Design review of a minibinder against a Paenibacillus phosphoglycerate mutase family protein

The target is a phosphoglycerate mutase family protein from Paenibacillus. Its site combines a helical surface rich in aromatic and aliphatic side chains with loops carrying many lysines and arginines.

Target sequence: MKIGLVRHFKVAYEPNHRWMTSEQFNQWVERYDLSDICVSAFLDGDVKWDVCLCSDLYRAAKTAEIIYKGPVIKTAQLREIGMSWTSQSKLRLHYYVWQMMARLAWYFSHPSQEESRRETVLRARQFIDRIEETYHQSNVLIVSHGAFMKCLTQELLRRGYKGKRPYKPENGKLYAYVKTN

Starting binder, 65 residues: MTLEEFDARANSILYDLFTRGSDEGVDSAPDRGRELLDQDGEEGTDEPFIAADILSYLFITVDNP

Folding the sequences together gives this model.
């Protein structure tokens, strides 16, 4: 079985004001989730993909519909690691800082974030279990997000799949994984 | 790259982000972080620095999540 990972195409959205309160940051996340993508070329290589699963977030689902000719299965199991702030702060920070603080809190499983790193690793494992059980003789194309794909890649490599471990998965690029057992 | 060189470059990027150094310094930080991590050039390696692992999650997050 072969597994292909693709990071969604780039989202075509930039905020008008980059320095934000926590509430403005949460609003930016909502608008980002609704925004369209910049379609680019996709090179699928020599592999014929038998099934495509994608995150149910619009940017990933739209990417999957563009690059895969056939039915696409949407699942929340492939969502990006969430970012939100429930505390109200009037401090204005660059929106990259809000994102980095949320991801750092996630990495150390701080309760400010809804999903811990342990829960994210489990979500990646459960998804790969589902794929191996359901599609064990098929080539599976998966469209997801940058940070969650790093978790998926770590789990695939742990199971003995061969493939690259990119620090920087590129948007719209195919990363293939093959188990040699 | 040595650990000291990695730390110095990573700290410079983080300094620009947290201290409001310059608009260009802040705006360029995601690309600079990706370039720093790419110089590690890793394919299937088992031994990332804990700091590099953390930074890779931070910088991929701000790069079009």
């Amino acid at each position: 079985m072969k597994i292909g990972l693709v990071r969604h195409f780039k989202v075509a959205y930039e905020p008008n004001h980059r320095w934000m309160t926590s509430e403005q940051f949460n609003q930016w996340v909502e608008r980002y989730d609704l925004s369209d993508i910049c379609v680019s070329a996709f090179l699928d290589g020599d592999v014929k993909w038998d099934v495509c699963l994608c995150s149910d977030l619009y940017r990933a689902a739209k990417t999957a519909e563009i690059i895969y000719k056939g039915p696409v299965i949407k699942t929340a199991q492939l969502r990006e690691i969430g970012m939100s702030w429930t505390s109200q702060s009037k401090l204005r920070l660059h929106y990259y800082v809000w994102q980095m603080m949320a991801r750092l809190a996630w990495y150390f499983s701080h309760p400010s974030q809804e999903e811990s790193r342990r829960e994210t690793v489990l979500r990646a494992r459960q998804f790969i279990d589902r794929i191996e059980e359901t599609y064990h003789q098929s080539n599976v194309l998966i469209v997801s997000h940058g940070a969650f794909m790093k978790c998926l890649t770590q789990e695939l490599l742990r199971r003995g799949y061969k493939g690259k471990r990119p620090y920087k998965p590129e948007n719209g690029k195919l990363y293939a994984y093959v188990k040699t057992n | 790259m040595t650990l000291e060189e990695f730390d110095a470059r990573a700290n410079s990027i983080l300094y620009d982000l947290f201290t409001r150094g310059s608009d260009e310094g802040v705006d360029s930080a995601p690309d600079r972080g990706r370039e720093l991590l790419d110089q590690d050039g890793e394919e299937g390696t088992d031994e990332p620095f804990i700091a590099a692992d953390i930074l890779s999650y931070l910088f991929i997050t701000v790069d079009n999540p």

The binder's first two helices meet the target around Y96 and V97. Its third helix lies against the target's M100, R103, Y107 and K150, and its tail reaches the target's R7 and Y32. All structures and binding outcomes here are computed, not measured.

1. The R20->A, E42->D form of the binder is predicted to grip the target about as tightly as the starting design. Both positions are in loops. Alanine gives up most of the arginine's packing on the target's W19, while aspartate settles against the target's Y167, which the glutamate only grazes. The effects may be small or may cancel, and neither change is kept.

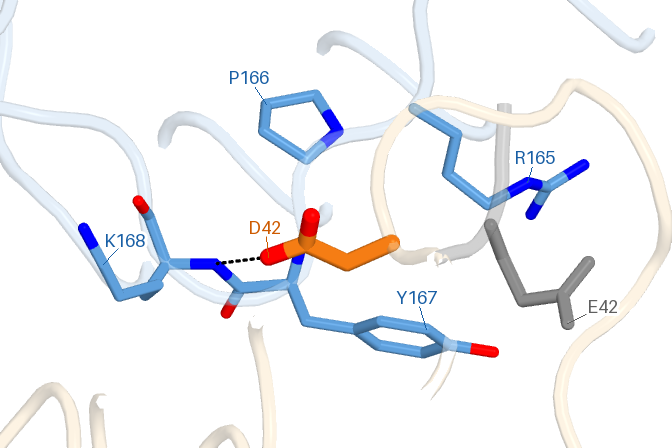
E42->D near target residues R165 to K168, with the old side chain gray, the new one orange and the target's residues blue. Only one of the repeated predictions is pictured each time, with dashes for its possible hydrogen bonds; the text follows the consensus of the predictions, so the two can differ.

2. The computed affinity of the R20->Y, T61->N mutant, set against the starting design, comes out even. In helix 3, T61 packs against the target's M83, Q99 and R103 and hydrogen-bonds to that arginine, while R20 rests on the target's W19. The mutant cannot be placed reliably, so contacts do not explain the result. The starting design stays.

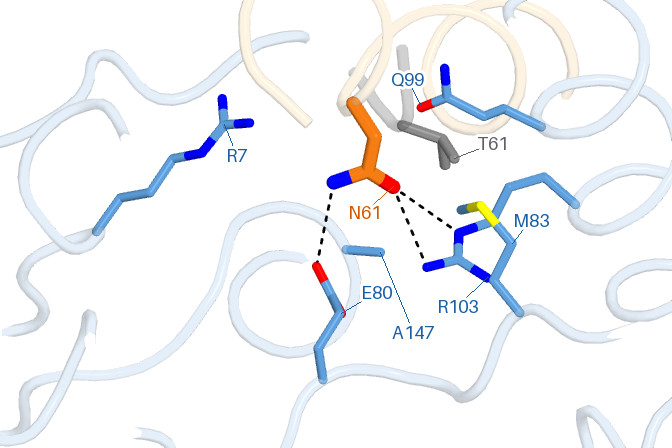
T61->N among the target's M83, Q99, R103 and A147.

3. The predicted outcome of D40->Y with E42->F is a large gain in binding. In the loop after helix 2, F42 packs against the target's Y167, whereas Y40 finds no lasting partner. The binder's R34 also gains contact with that target tyrosine. Aromatic packing at position 42 is a plausible cause, though the two changes are not tested apart. Both are carried forward.

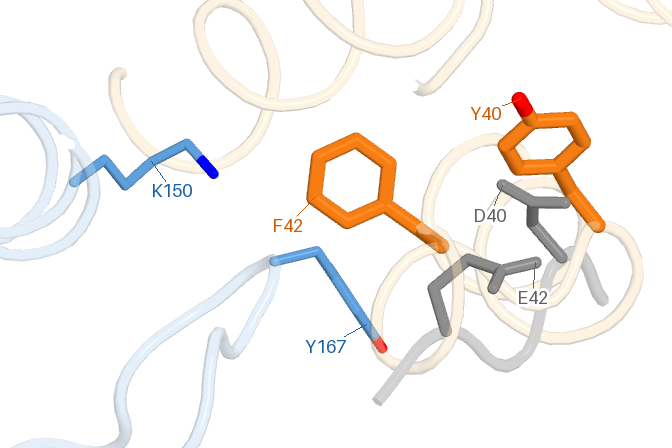
E42->F and D40->Y with the target's K150 and Y167, the old binder laid onto the new pose.

4. Under F18->I and L58->Y, modelled affinity goes down sharply. In the best design so far, F18 of helix 1 touches the target's V97, and L58 of helix 3 sits against the target's M100, R103 and L104. Both changes reshape hydrophobic contacts, but with no dependable pose for the mutant, the loss cannot be traced to either. The pair is dropped.

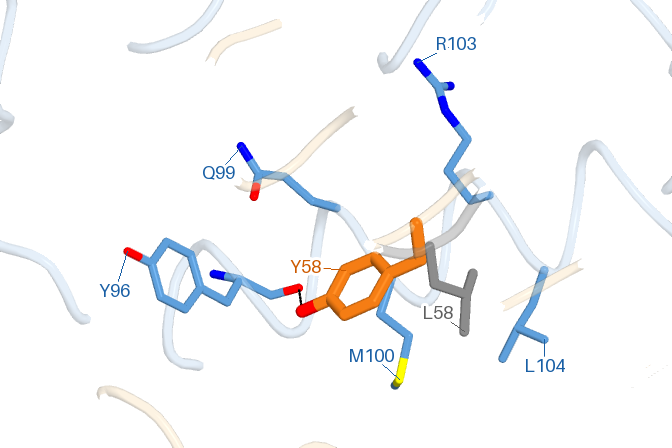
L58->Y beside the target's Y96, Q99, M100, R103 and L104.

5. Given D38->T, E43->H and N64->I, binding is expected to be greatly diminished, and none is kept. Beforehand, D38 in helix 2 grazes the target's Y167, and loop residue E43 lies on the target's P166. In the tail, N64 hydrogen-bonds to the target's Y32 and V11 backbone. An isoleucine side chain cannot make those bonds, which may contribute, but the mutant's pose is uncertain.

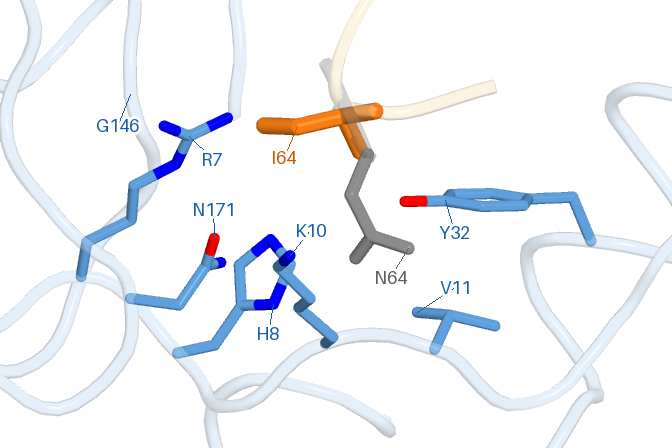
N64->I among the target's R7, K10, V11 and Y32.

6. Introducing V26->I, R34->D and L37->Y into helix 2 lowers predicted affinity by a wide margin. Position 26 moves from the target's W19 and H94 to its Y96, while positions 34 and 37 stay on the target's Y167. The binder's L17 and F18 both lose the target's V97. Disturbed helix packing may outweigh any benefit of removing a positive charge near the target's K168. The mutant is set aside.

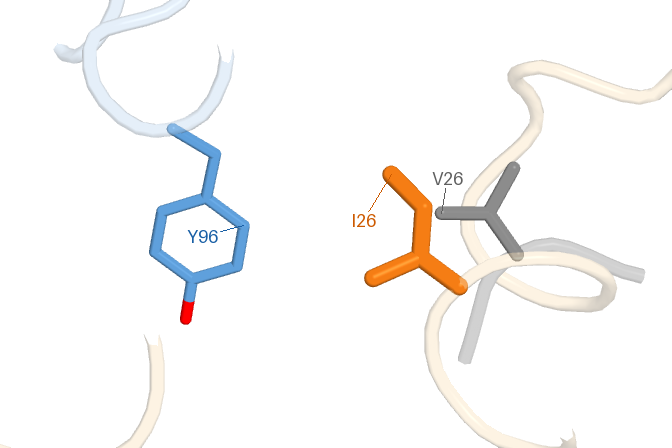
V26->I beside the target's Y96, the old binder laid onto the new pose.

7. The L37->F, D53->N form is predicted to grip the target less tightly than the best design so far. Phenylalanine keeps the leucine's contact with the target's Y167, but the binder's R34 loses its own. In helix 3, asparagine retains the hydrogen bond to the target's Y107 without the aspartate's packing against it. Either change could be responsible, and neither is kept.

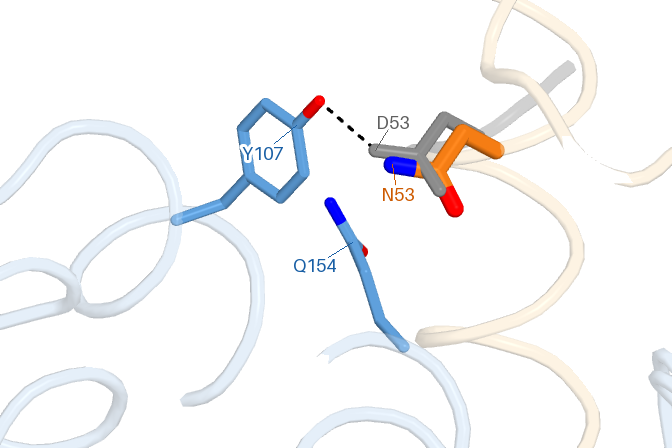
D53->N with the target's Y107 and Q154.

8. The modelled affinity of the G41->E mutant comes out behind that of the best design so far. The loop glycine has no stable target contact. Glutamate reaches the target's Y167, while the binder's R34 and L37 lose it, and D23 loses a hydrogen bond to the target's W19. In this setting the new contact appears to displace more useful ones, so the mutant is not adopted.

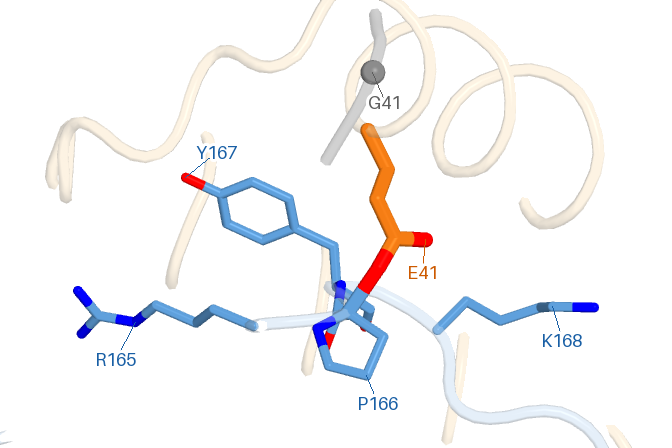
G41->E near target residues R165 to K168, the old binder laid onto the new pose.

9. The computed outcome of P30->V is a large gain in binding, and the change is kept. Both residues pack against the target's Y96. Position 30 lies within helix 2, where proline cannot donate a backbone hydrogen bond, so valine may give a more regular helix while preserving the hydrophobic contact. Elsewhere, D23 gains contact with the target's R18, and the I60 backbone bonds to the target's R7.

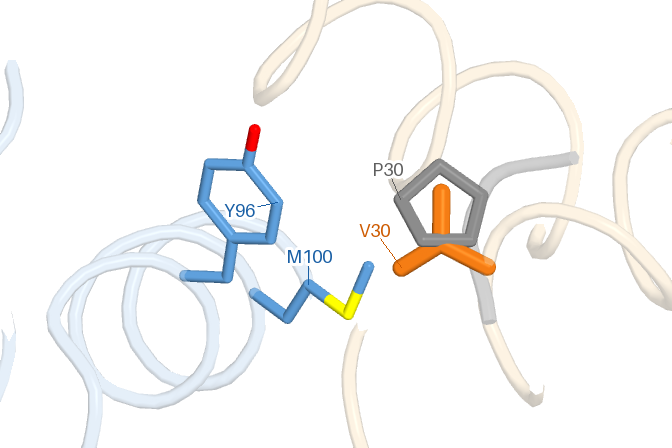
P30->V with the target's Y96 and M100.

10. Under F42->V, Y57->I and N64->Q, predicted affinity goes down steeply. Valine loses the phenylalanine's hold on the target's Y167. In helix 3, isoleucine keeps the target's R103, W106 and K150 but gives up its Y107, A147 and C151, along with a hydrogen bond to its Q154. Glutamine reproduces the asparagine's contacts, so the two missing rings are the likelier causes. None of the changes is kept.

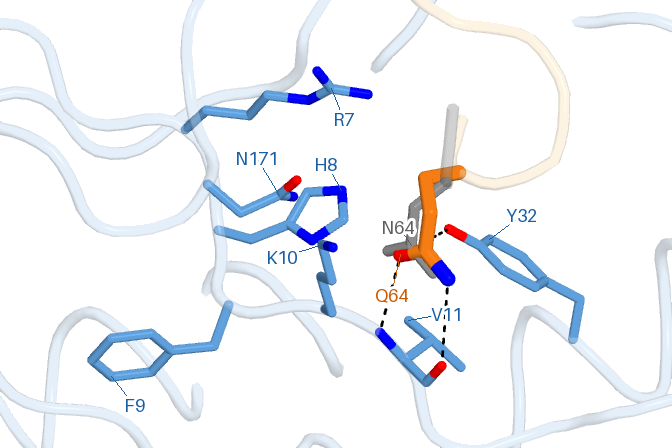
N64->Q among the target's R7, K10, V11 and Y32.

11. Given P48->K, binding is expected to be much weaker, and proline stays. This loop proline only brushes the target's R165, and lysine makes no lasting contact. However, the binder's T45 loses its backbone hydrogen bond to that arginine, and E43 leaves the target's K164. Proline may shape the loop leading into helix 3, and a positive charge may also be unwelcome near this basic stretch of the target.

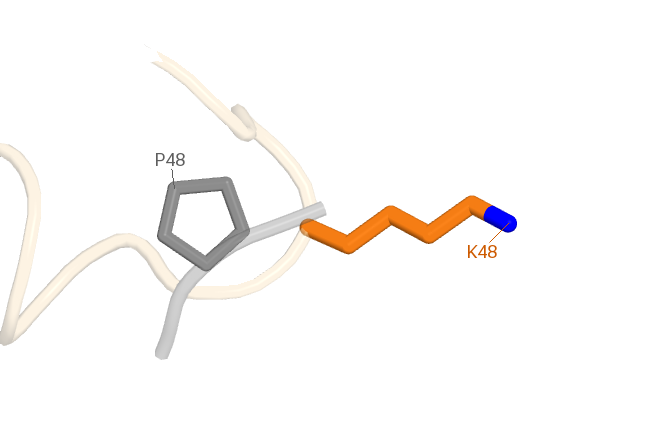
P48->K, the old binder laid onto the new pose, with no target residue near enough to draw.

12. Introducing S22->L, I54->M and D63->Y greatly lowers computed affinity, and all are dropped. Loop residue S22 hardly meets the target's W19, but in helix 3, I54 packs against the target's Y107 and F108, and D63 forms a salt bridge with the target's R7. Losing that charge pair or altering the fit at position 54 could be costly, though no reliable pose is available to show it.

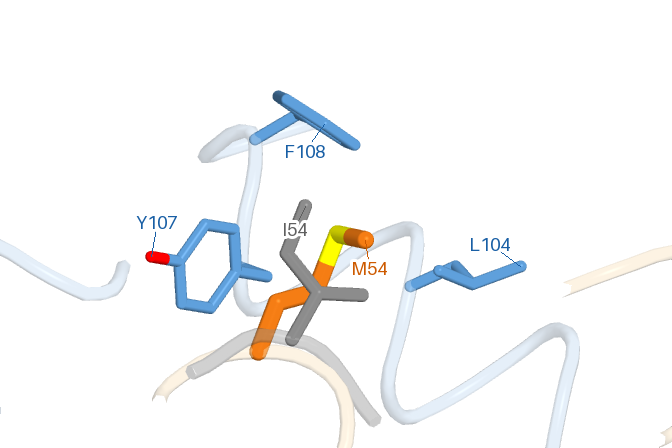
I54->M beside the target's L104, Y107 and F108.

13. The R20->A, L58->Y form is predicted to grip the target more tightly, and becomes the best design so far. Position 20 only skims the target's W19 before and after. Tyrosine keeps the target's M100, trades its R103 and L104 for Q99, and hydrogen-bonds to the backbone of its Y96. The binder's L14 and F18 also gain the target's M100. Tyrosine thus seems the likelier contributor, which suggests that the loss in mutant 4 reflects F18->I or the different surrounding sequence.

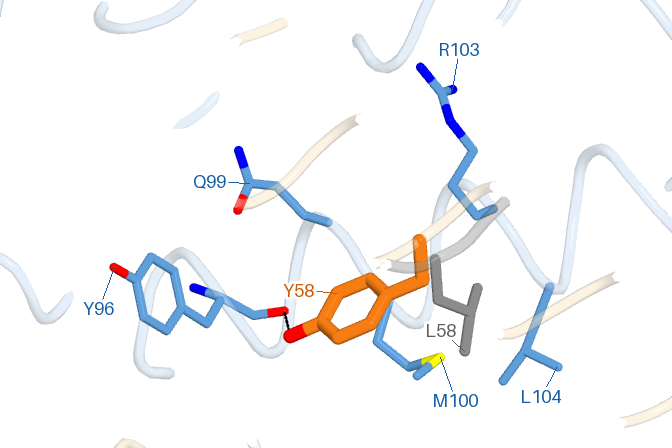
L58->Y with the target's Y96, Q99, M100, R103 and L104.

14. The predicted affinity of the G21->A, I60->M, N64->Q mutant comes out about level with the best design so far, which stays. Loop position 21 remains at the edge of the target's W19, and glutamine again preserves the tail's hydrogen bonds. In helix 3, methionine keeps the target's Y167 and K168 but loses its R7, G146, A147, K150 and P169. New contacts, including a salt bridge from D38 to the target's K168, may compensate.

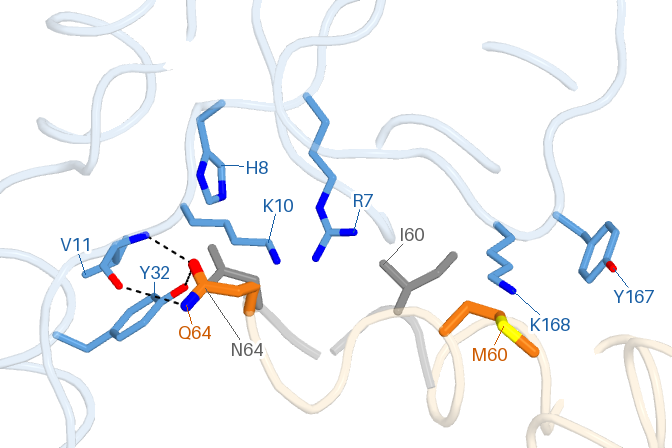
N64->Q and I60->M with the target's R7, V11, Y32, Y167 and K168.

15. The modelled outcome of A10->F, G41->E and F59->L is a gain in binding, and all three are carried forward. Positions 10, in helix 1, and 41 have no stable target contact before or after, and position 59, in helix 3, only grazes the target's K168. The binder's R34 no longer sits near that lysine, which may ease repulsion, but contacts otherwise leave the gain unexplained. Unlike in mutant 8, E41 does not settle on the target's Y167.

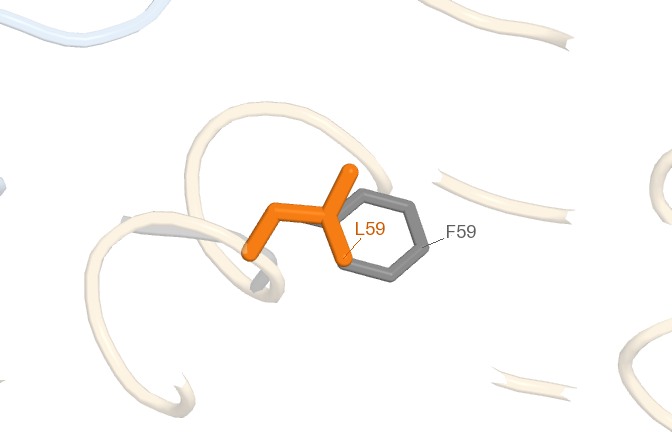
F59->L, with no target residue near enough to draw.

16. Under D53->Q, predicted affinity holds steady, and aspartate stays. Glutamine keeps both the hydrogen bond and the packing with the target's Y107 but loses the salt bridge to its K150. The charge therefore seems dispensable here. Packing may matter more, since the asparagine of mutant 7 lacks it, although that mutant also carries a second change.

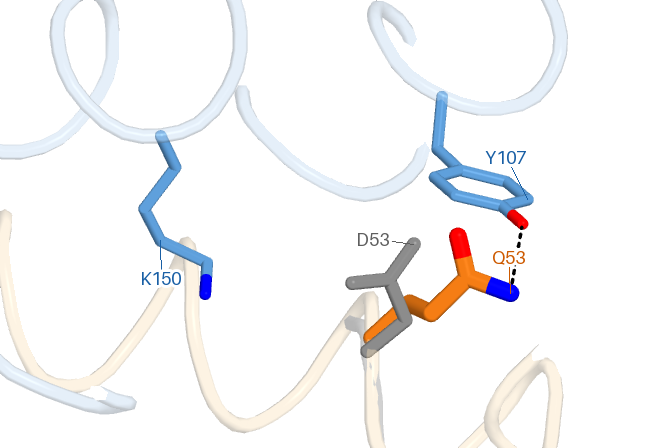
D53->Q with the target's Y107 and K150.

The best design overall is mutant 15, predicted to bind far better than the start and modelled with a confident interface. It carries A10->F, R20->A, P30->V, D40->Y, G41->E, E42->F, L58->Y and F59->L.

Final sequence: MTLEEFDARFNSILYDLFTAGSDEGVDSAVDRGRELLDQYEFEGTDEPFIAADILSYYLITVDNP

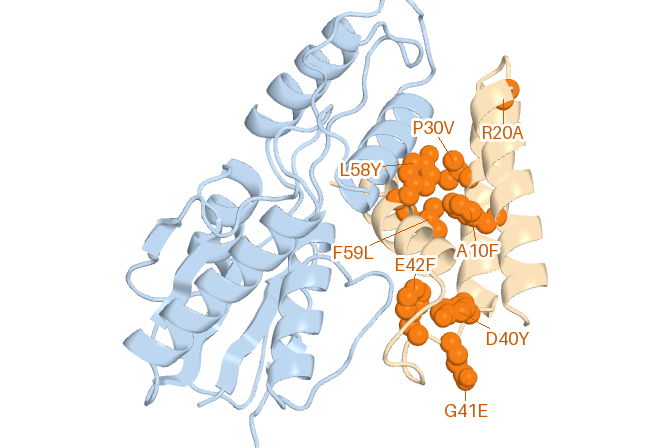
The whole final complex, with the target pale blue, the binder pale orange and side chains that differ from the start as orange spheres.

The predictions favor a binder anchored by helix 3, with hydrophobic I54 against the target's Y107 and F108, aromatic Y57 among its W106, A147 and K150, and Y58 packing on its M100 while bonding to its Y96 backbone. In support, they favor F18 on the target's V97, valine over proline at position 30 against its Y96, and L37 and an aromatic residue at 42 on its Y167. Binder positions 53 and 64 suit hydrogen-bonding side chains, with glutamine apparently tolerated at both, and acidic D63 complements the target's nearby basic residues.

The predictions argue against lysine in place of the binder's loop proline P48, and glutamate at 41 fares differently depending on the rest of the sequence. Less certainly, because the changes come in groups, they disfavor removing the rings at binder positions 18, 42 and 57, putting an aromatic residue at 37, and replacing D63 or N64 with a more hydrophobic side chain.